# Tuning a nanobody against a nucleoside phosphorylase

The target was pyrimidine/purine nucleoside phosphorylase from Clostridioides difficile: MSEFKNVTAVKKANVYFDGKVSSRVIILPNGERKTLGLMLPGEYTFSTREEEIMEMLAGSMDVKLPGSNEFVTYKEGQKFNVPSDSSFDLKVNEVVDYCCSYIAD

The starting binder was a 124-residue nanobody: QVQLVESGGGMVQPGGSLRLSCAASGFTIDDYAMSWVRRAPGKGPEWVSTIYPFRGGLSYADSVKGRFTISRDNAKNTLYLQMNSLKPEDTALYYCTASSNRGSGGRLEAMDYWGQGTQVTVSS

Predicted starting complex, target first:
């Protein structure tokens, strides 16, 4: 089971869609920021500012990335990138647990 | 003190486009669930769209999906609504709103701050 050690955890959560999606910011010892999050079943759209790496920690969901007309299923152990300054759509059919990394320019 | 000032309303023919702006002061819009709400003549308020803080979750009423796009510019502390393919049914006074309960952007009762509104009229 993977873990992050000696991190700063930001106390106030990010909350979206009436609580169906939430996340917690952690800051690694090297200053790198990540969010650990949970999604309940539902359909969601998110915009991005920075490029993101989404890592599936539990569950599965269907993702439509920018420039694609198709949803692709990602499940535990898989990752996908989302370009900066864009948006992506999700179909979440079960509870999903994820880690998001933000890629600075 | 908190202020929300809408602009960009006007008269437009069906099929036309308008871009609404909402300049916010007294708070940082990226810390709030920011929404557009409209009130058509003789009707109650109708939620249109929300953008959530931080990661920018986006939500739209079914009646505007595919035609309207909510966005924000954090550097200018300004919320936008791009309205395309406008219909007579879109005629309304459009309000910019903010909720400190950042997860409840679609609920009218959770909106702490309201602008004065900008009129959008769609007619032939």
């Amino acid at each position: 089971m993977s873990e992050f050690k000696n991190v700063t955890a930001v106390k106030k959560a990010n909350v979206y869609f009436d609580g169906k999606v939430s996340s917690r910011v952690i800051i690694l010892p090297n200053g790198e920021r990540k969010t650990l999050g949970l999604m309940l079943p539902g359909e969601y759209t998110f915009s991005t500012r920075e490029e993101e790496i989404m890592e599936m920690l539990a569950g599965s969901m269907d993702v439509k990335l920018p420039g694609s007309n198709e949803f692709v299923t990602y499940k535990e152990g898989q990752k996908f990138n989302v370009p900066s300054d864009s948006s992506f759509d999700l179909k979440v059919n079960e509870v999903v647990d994820y880690c998001c990394s933000y890629i600075a320019d | 003190q908190v202020q929300l000032v809408e602009s960009g309303g006007g008269m437009v023919q069906p099929g036309g486009s308008l871009r609404l702006s909402c300049a916010a002061s007294g708070f940082t819009i990226d810390d709030y669930a920011m929404s557009w709400v409209r009130r058509a003549p003789g009707k109650g308020p109708e939620w249109v769209s929300t953008i959530y803080p931080f990661r920018g979750g986006l939500s739209y009423a079914d009646s505007v999906k595919g035609r309207f796009t909510i966005s924000r510019d954090n550097a200018k502390n300004t919320l936008y609504l791009q309205m395309n393919s406008l219909k007579p049914e879109d005629t309304a006074l459009y309000y910019c709103t903010a909720s400190s309960n950042r997860g409840s952007g679609g609920r009218l009762e959770a909106m702490d701050y309201w602008g004065q509104g900008t009129q959008v009229t769609v007619s032939s």

The site spanned target strands carrying N14, Y16 and T45 to S47, plus a loop bearing F17 and D18. The nanobody's CDR2 loop lay against the strands and F17, while CDR3 reached toward D18. Numbering is sequential along each chain, not by an antibody scheme.

All structures and outcomes here were predicted by a model, not measured. Each mutant was built on the best design so far, the parent sequence, and replaced it only if predicted to bind better.

## 1. G57A + S59M + G106Y

Binder G57 and S59 only grazed the target around F17, and G106 had no steady partner. The mutant was predicted to be better able to bind, and became the parent sequence.

A57 nestled against target Y16, F17 and F46, and M59 covered F17. Binder Y106 and S104 both hydrogen-bonded to target D18. Fuller packing against the aromatic patch plausibly helped, though no substitution was tested alone.

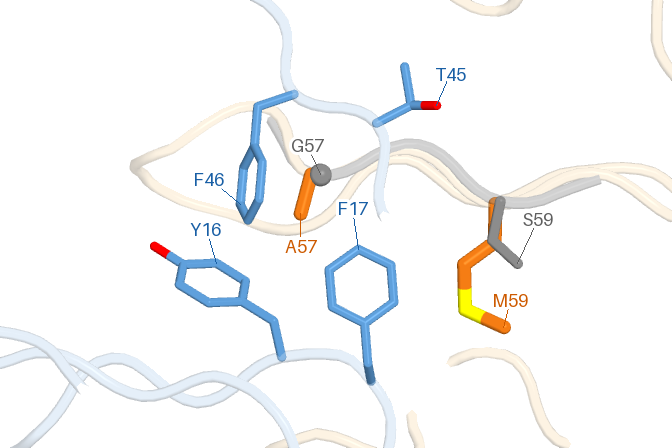
G57A and S59M beside target Y16, F17, T45 and F46, with old side chains gray, new ones orange and target residues blue. Each close-up shows one of several predicted models, with close polar atoms joined by dashes; the text goes by what most predictions agree on, which may be fewer bonds.

## 2. Y52M

Binder Y52 rested on target Y16 and F17 and hydrogen-bonded to the F17 backbone. By the model's reckoning, Y52M was a far weaker binder than the parent sequence.

No reliable binding pose emerged. Methionine offers neither a flat ring nor a hydroxyl, so the substitution probably removed an anchor.

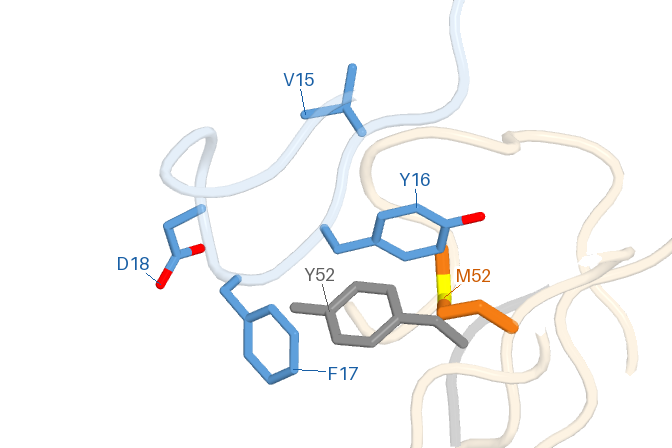
Y52M near target V15, Y16, F17 and D18.

## 3. F54Y + R55E

Binder F54 touched target N14 and T35. R55 lay along target Y16 and F46, bonding to Y102 and forming a salt bridge with E52. Predicted binding went up, and both substitutions were carried forward.

Y54 added contact with target V25 and a hydrogen bond to R33. E55 gave up the salt bridge but hydrogen-bonded to target Y16, S23 and Y98. Their hydroxyls suit a carboxylate, although either substitution could have supplied the gain.

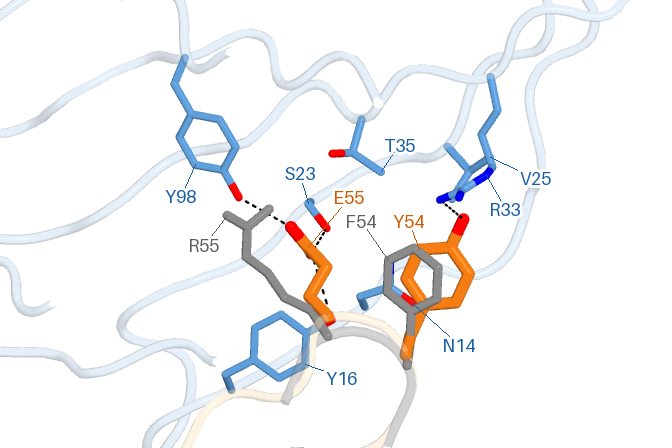
F54Y and R55E among target Y16, S23, R33 and Y98.

## 4. G56T + A57F + G103R

Binder G56 and G103 made backbone hydrogen bonds to target S47 and D18 respectively, while A57 sat in the aromatic patch. These substitutions sharply weakened modelled affinity.

The pose shifted and those bonds disappeared. T56 bonded to target N14 and Y16 instead, and F57 reached target M54 and F88. The combined bulk may not have fitted the original arrangement.

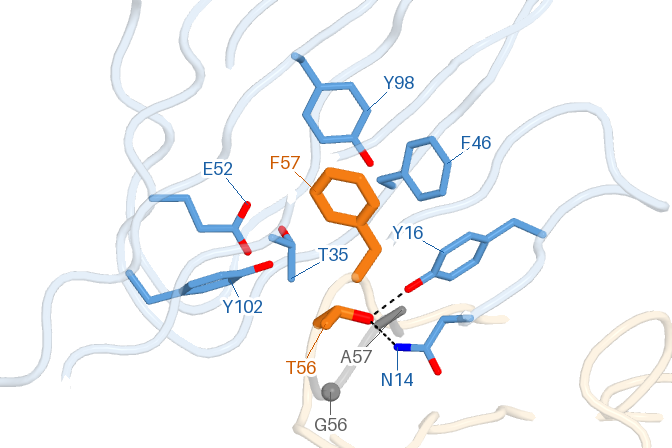
G56T and A57F near target N14, Y16, F46 and Y98, with the old binder overlaid on the new pose.

## 5. Y54W

Binder Y54 contacted target N14, V25, R33 and T35. The takeaway for Y54W was that predicted binding deteriorated.

Of those partners, W54 kept only N14. The larger indole ring was perhaps awkward to accommodate.

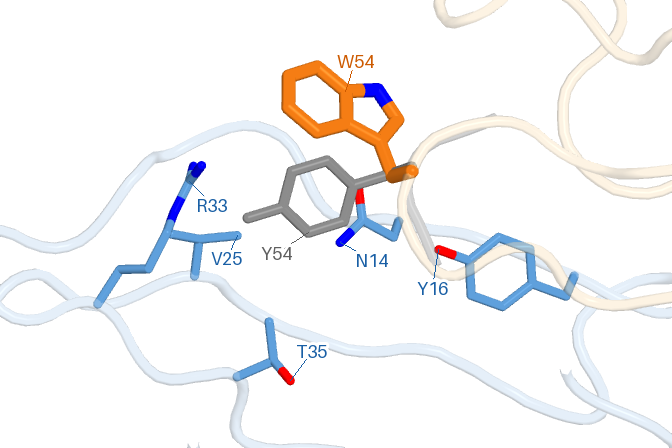
Y54W beside target N14, V25, R33 and T35.

## 6. E55M + L58T + R102V

Binder E55 bonded to the target's hydroxyl cluster, L58 paired backbones with target T45, and R102 bonded to target A13's backbone. The mutant was expected to be far less able to bind.

The model could not place it confidently. Losing polar side chains at 55 and 102 may have mattered, but the effects could not be separated.

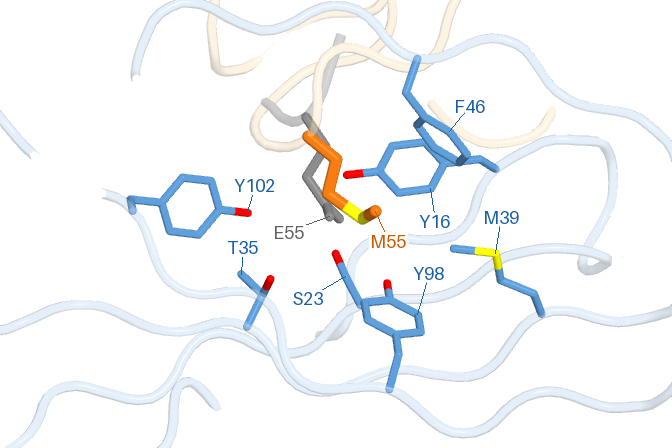
E55M near target Y16, S23, F46 and Y98.

## 7. P53A + E55R

Binder P53's backbone bonded to target Y16, and E55 to target Y16, S23 and Y98. The model judged this mutant about as good a binder as the parent sequence, which stayed in place.

A53 lost its bond, while R55 recovered the salt bridge to target E52. Position 55 apparently accepted either charge by finding different partners.

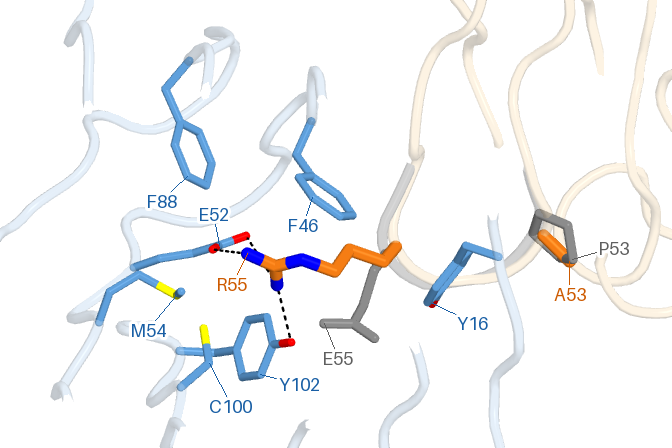
P53A and E55R near target Y16, F46, E52 and Y102.

## 8. Y54G + Y106D

Binder Y54 lay against target N14, V25 and T35, and Y106 hydrogen-bonded to target D18. Computed binding fell steeply.

G54 made only glancing contact, D106 had no steady partner, and binder Y52 lost hold of target F17. An aspartate near target D18 may have been repelled, though this pair alone could not establish that.

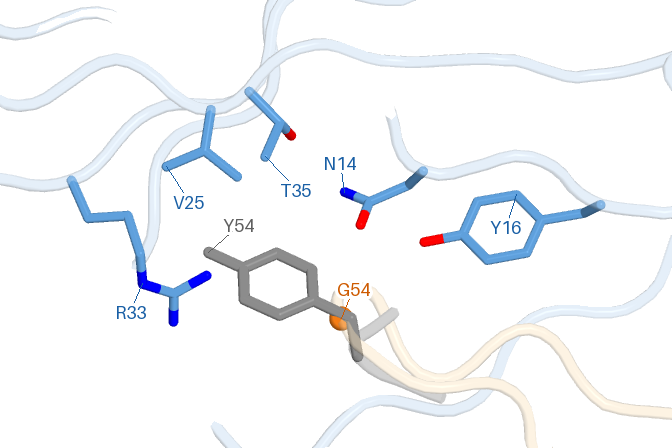
Y54G near target N14, V25, R33 and T35.

## 9. Y52F + S104N + R107Y

Binder Y52 bonded to target F17's backbone, while S104 hydrogen-bonded and R107 formed a salt bridge to target D18. The combination greatly weakened predicted affinity.

In a shifted pose, N104 still bonded to D18, but Y107 hardly reached it, and F52 kept only target Y16. Losing the hydroxyl at 52, the charge at 107, or both was the likely cause.

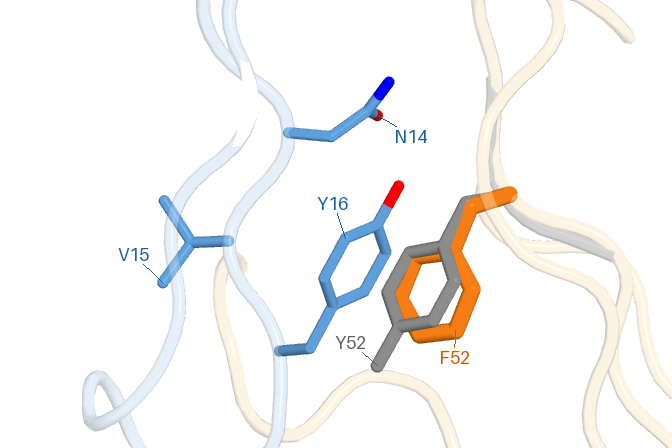
Y52F near target N14, V15 and Y16, with the old binder overlaid on the new pose.

## 10. P53M + Y106R

Binder P53 bonded through its backbone to target Y16, and Y106 leaned on target D18. Here, modelled binding deteriorated badly.

The binder moved, bringing M53 against target K12 and N14 and pulling Y52 off target F17. Despite its complementary charge, R106 did not engage target D18. Either substitution might have unsettled the pose.

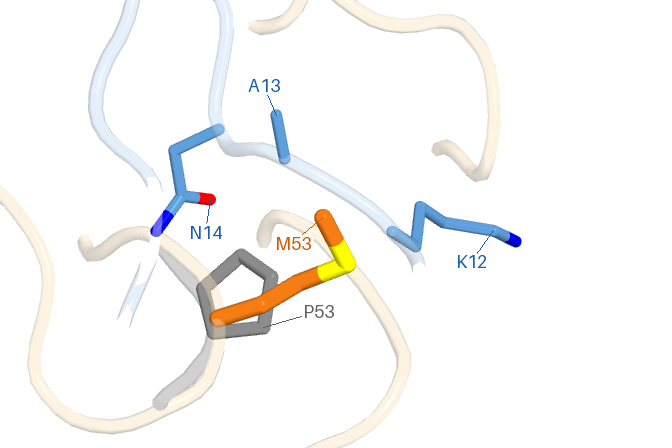
P53M near target K12, A13 and N14, with the old binder overlaid on the new pose.

## 11. Y54G

This substitution alone removed the binder side chain touching target N14, V25, R33 and T35. The mutant was predicted to be about as able to bind as before.

G54 merely brushed target N14 and Y16, so the ring's contacts seemed dispensable. That implicated Y106D, alone or in combination, in mutant 8's decline.

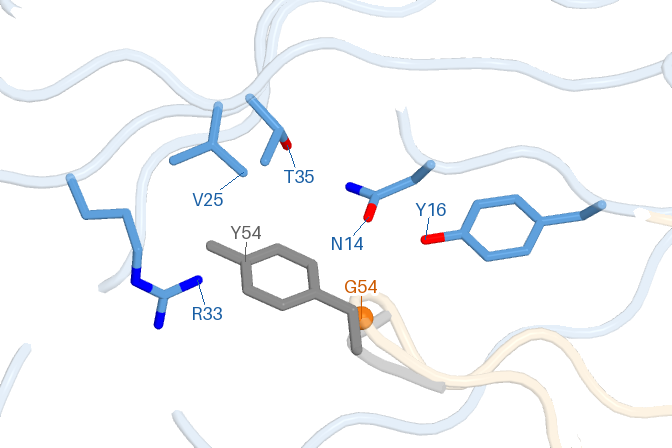
Y54G beside target N14, Y16, V25, R33 and T35.

## 12. Y54Q + R107Y

Binder Y54 hydrogen-bonded to target R33, and R107 paired with target D18. In the model's estimate, this was a weaker binder than the parent sequence.

Q54 touched target N14 and bonded through its backbone to R49, while Y107 lost the salt bridge. Since position 54 had tolerated glycine, the missing charge pair was the likelier cause.

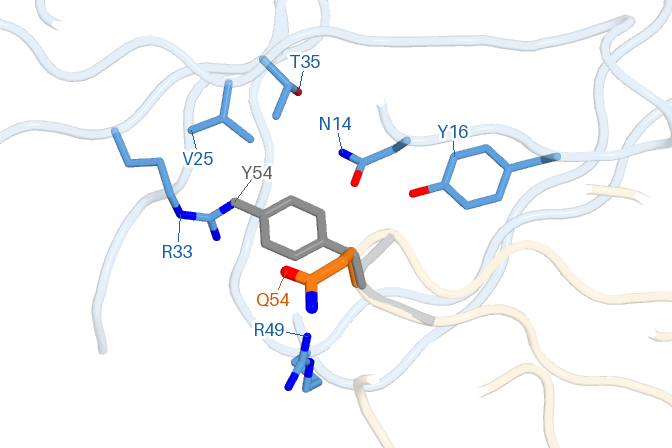
Y54Q near target N14, R33 and R49.

## 13. P53A + Y54F

Binder P53 and Y54 hydrogen-bonded to target Y16 and R33 respectively. Predicted binding stayed roughly flat.

Both bonds vanished, but F54 still met target N14 and V25. Binder E55 traded its side-chain bonds with target Y16 and S23 for ones with target R33 and Y102, possibly compensating.

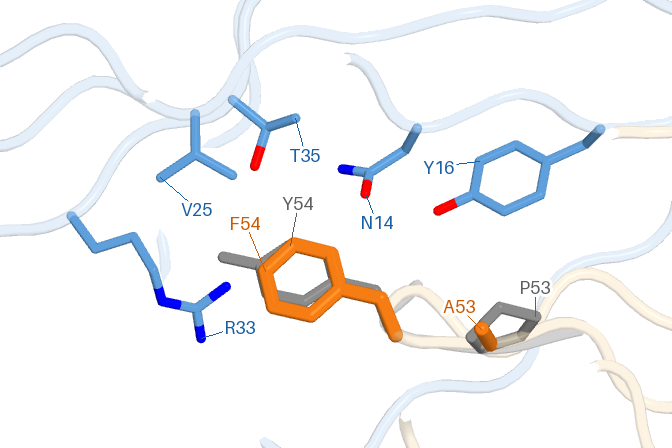
P53A and Y54F near target N14, Y16, V25 and R33.

## 14. Y54W + E55I

Binder Y54 sat by target N14, V25 and T35, and E55 in the hydroxyl cluster. Replacing both severely weakened computed affinity.

No trustworthy pose was found. Tryptophan had already been unfavorable alone, and isoleucine, whose side chain cannot hydrogen-bond, probably compounded the loss.

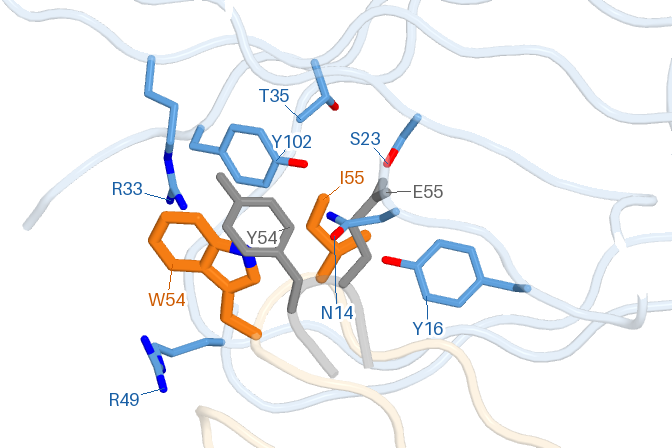
Y54W and E55I near target N14, Y16, S23 and R33.

## 15. G56Y

Binder G56 held target S47 through backbone hydrogen bonds. With tyrosine there, predicted binding improved, and G56Y joined the parent sequence.

Y56 kept those bonds and also settled against S47, although binder Y54 let go of target V25 and R33. Extra packing on an intact backbone pairing likely explained the gain.

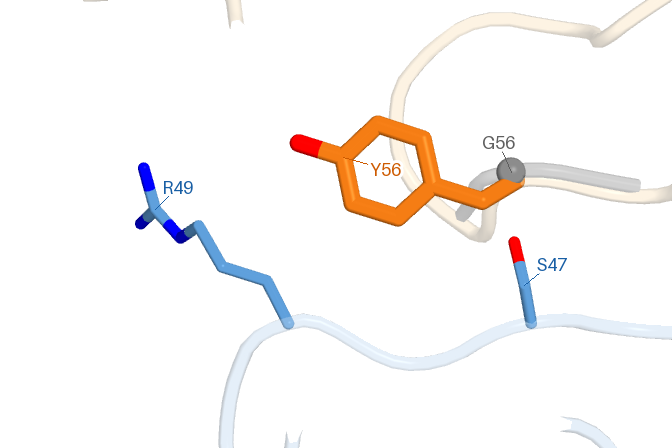
G56Y beside target S47 and R49.

## 16. I51Q + A57Y

Binder I51 skimmed target S47, while A57 fitted against target Y16, F17 and F46. The mutant was expected to be less able to bind.

Q51 remained peripheral. Y57 kept alanine's partners, added target V21 and Y44, and hydrogen-bonded to Y98. These contacts did not explain the decline; crowding at 57 or poorer loop support from 51 might.

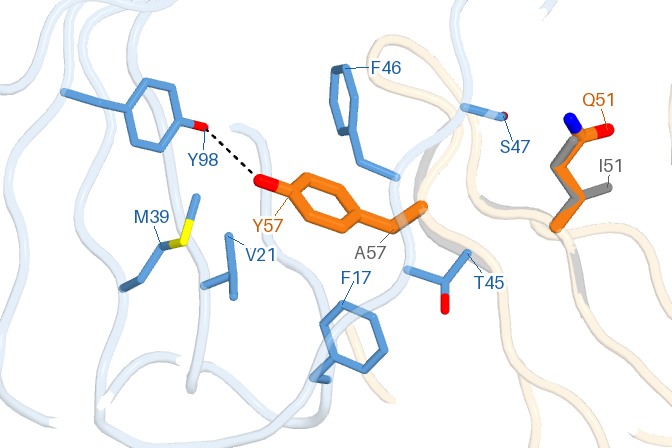
I51Q and A57Y near target F17, V21, F46, S47 and Y98.

## What the predictions favored

Mutant 15 was the best design, with far stronger predicted binding than the start and a confidently modelled interface. It carried F54Y + R55E + G56Y + G57A + S59M + G106Y.

Its sequence was: QVQLVESGGGMVQPGGSLRLSCAASGFTIDDYAMSWVRRAPGKGPEWVSTIYPYEYALMYADSVKGRFTISRDNAKNTLYLQMNSLKPEDTALYYCTASSNRGSGYRLEAMDYWGQGTQVTVSS

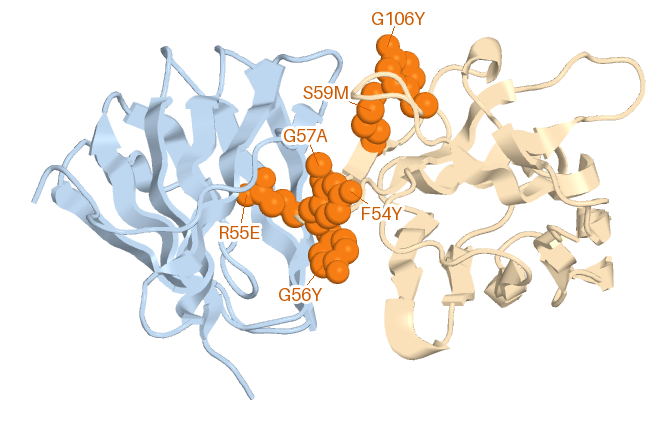
The final complex, with the target pale blue, the binder pale orange and side chains differing from the start as orange spheres.

In CDR2, the predictions favored tyrosine at 52, gripping target Y16 and F17, and backbone pairing from 56 and 58 to target S47 and T45. Tyrosine at 56 added useful packing, while small A57 and hydrophobic M59 covered the aromatic patch. Position 55 suited a charged, hydrogen-bonding side chain, glutamate or arginine. Position 54 was more forgiving, accepting even glycine.

In CDR3, they favored surrounding target D18 with hydroxyls at 104 and 106 and a positive charge at 107.

The clearest things to avoid were methionine at 52 and tryptophan at 54. Hydrophobic residues at 55, large rings at 57 and loss of Y106 or R107 also accompanied weaker predicted binding, though each was tested only alongside other substitutions.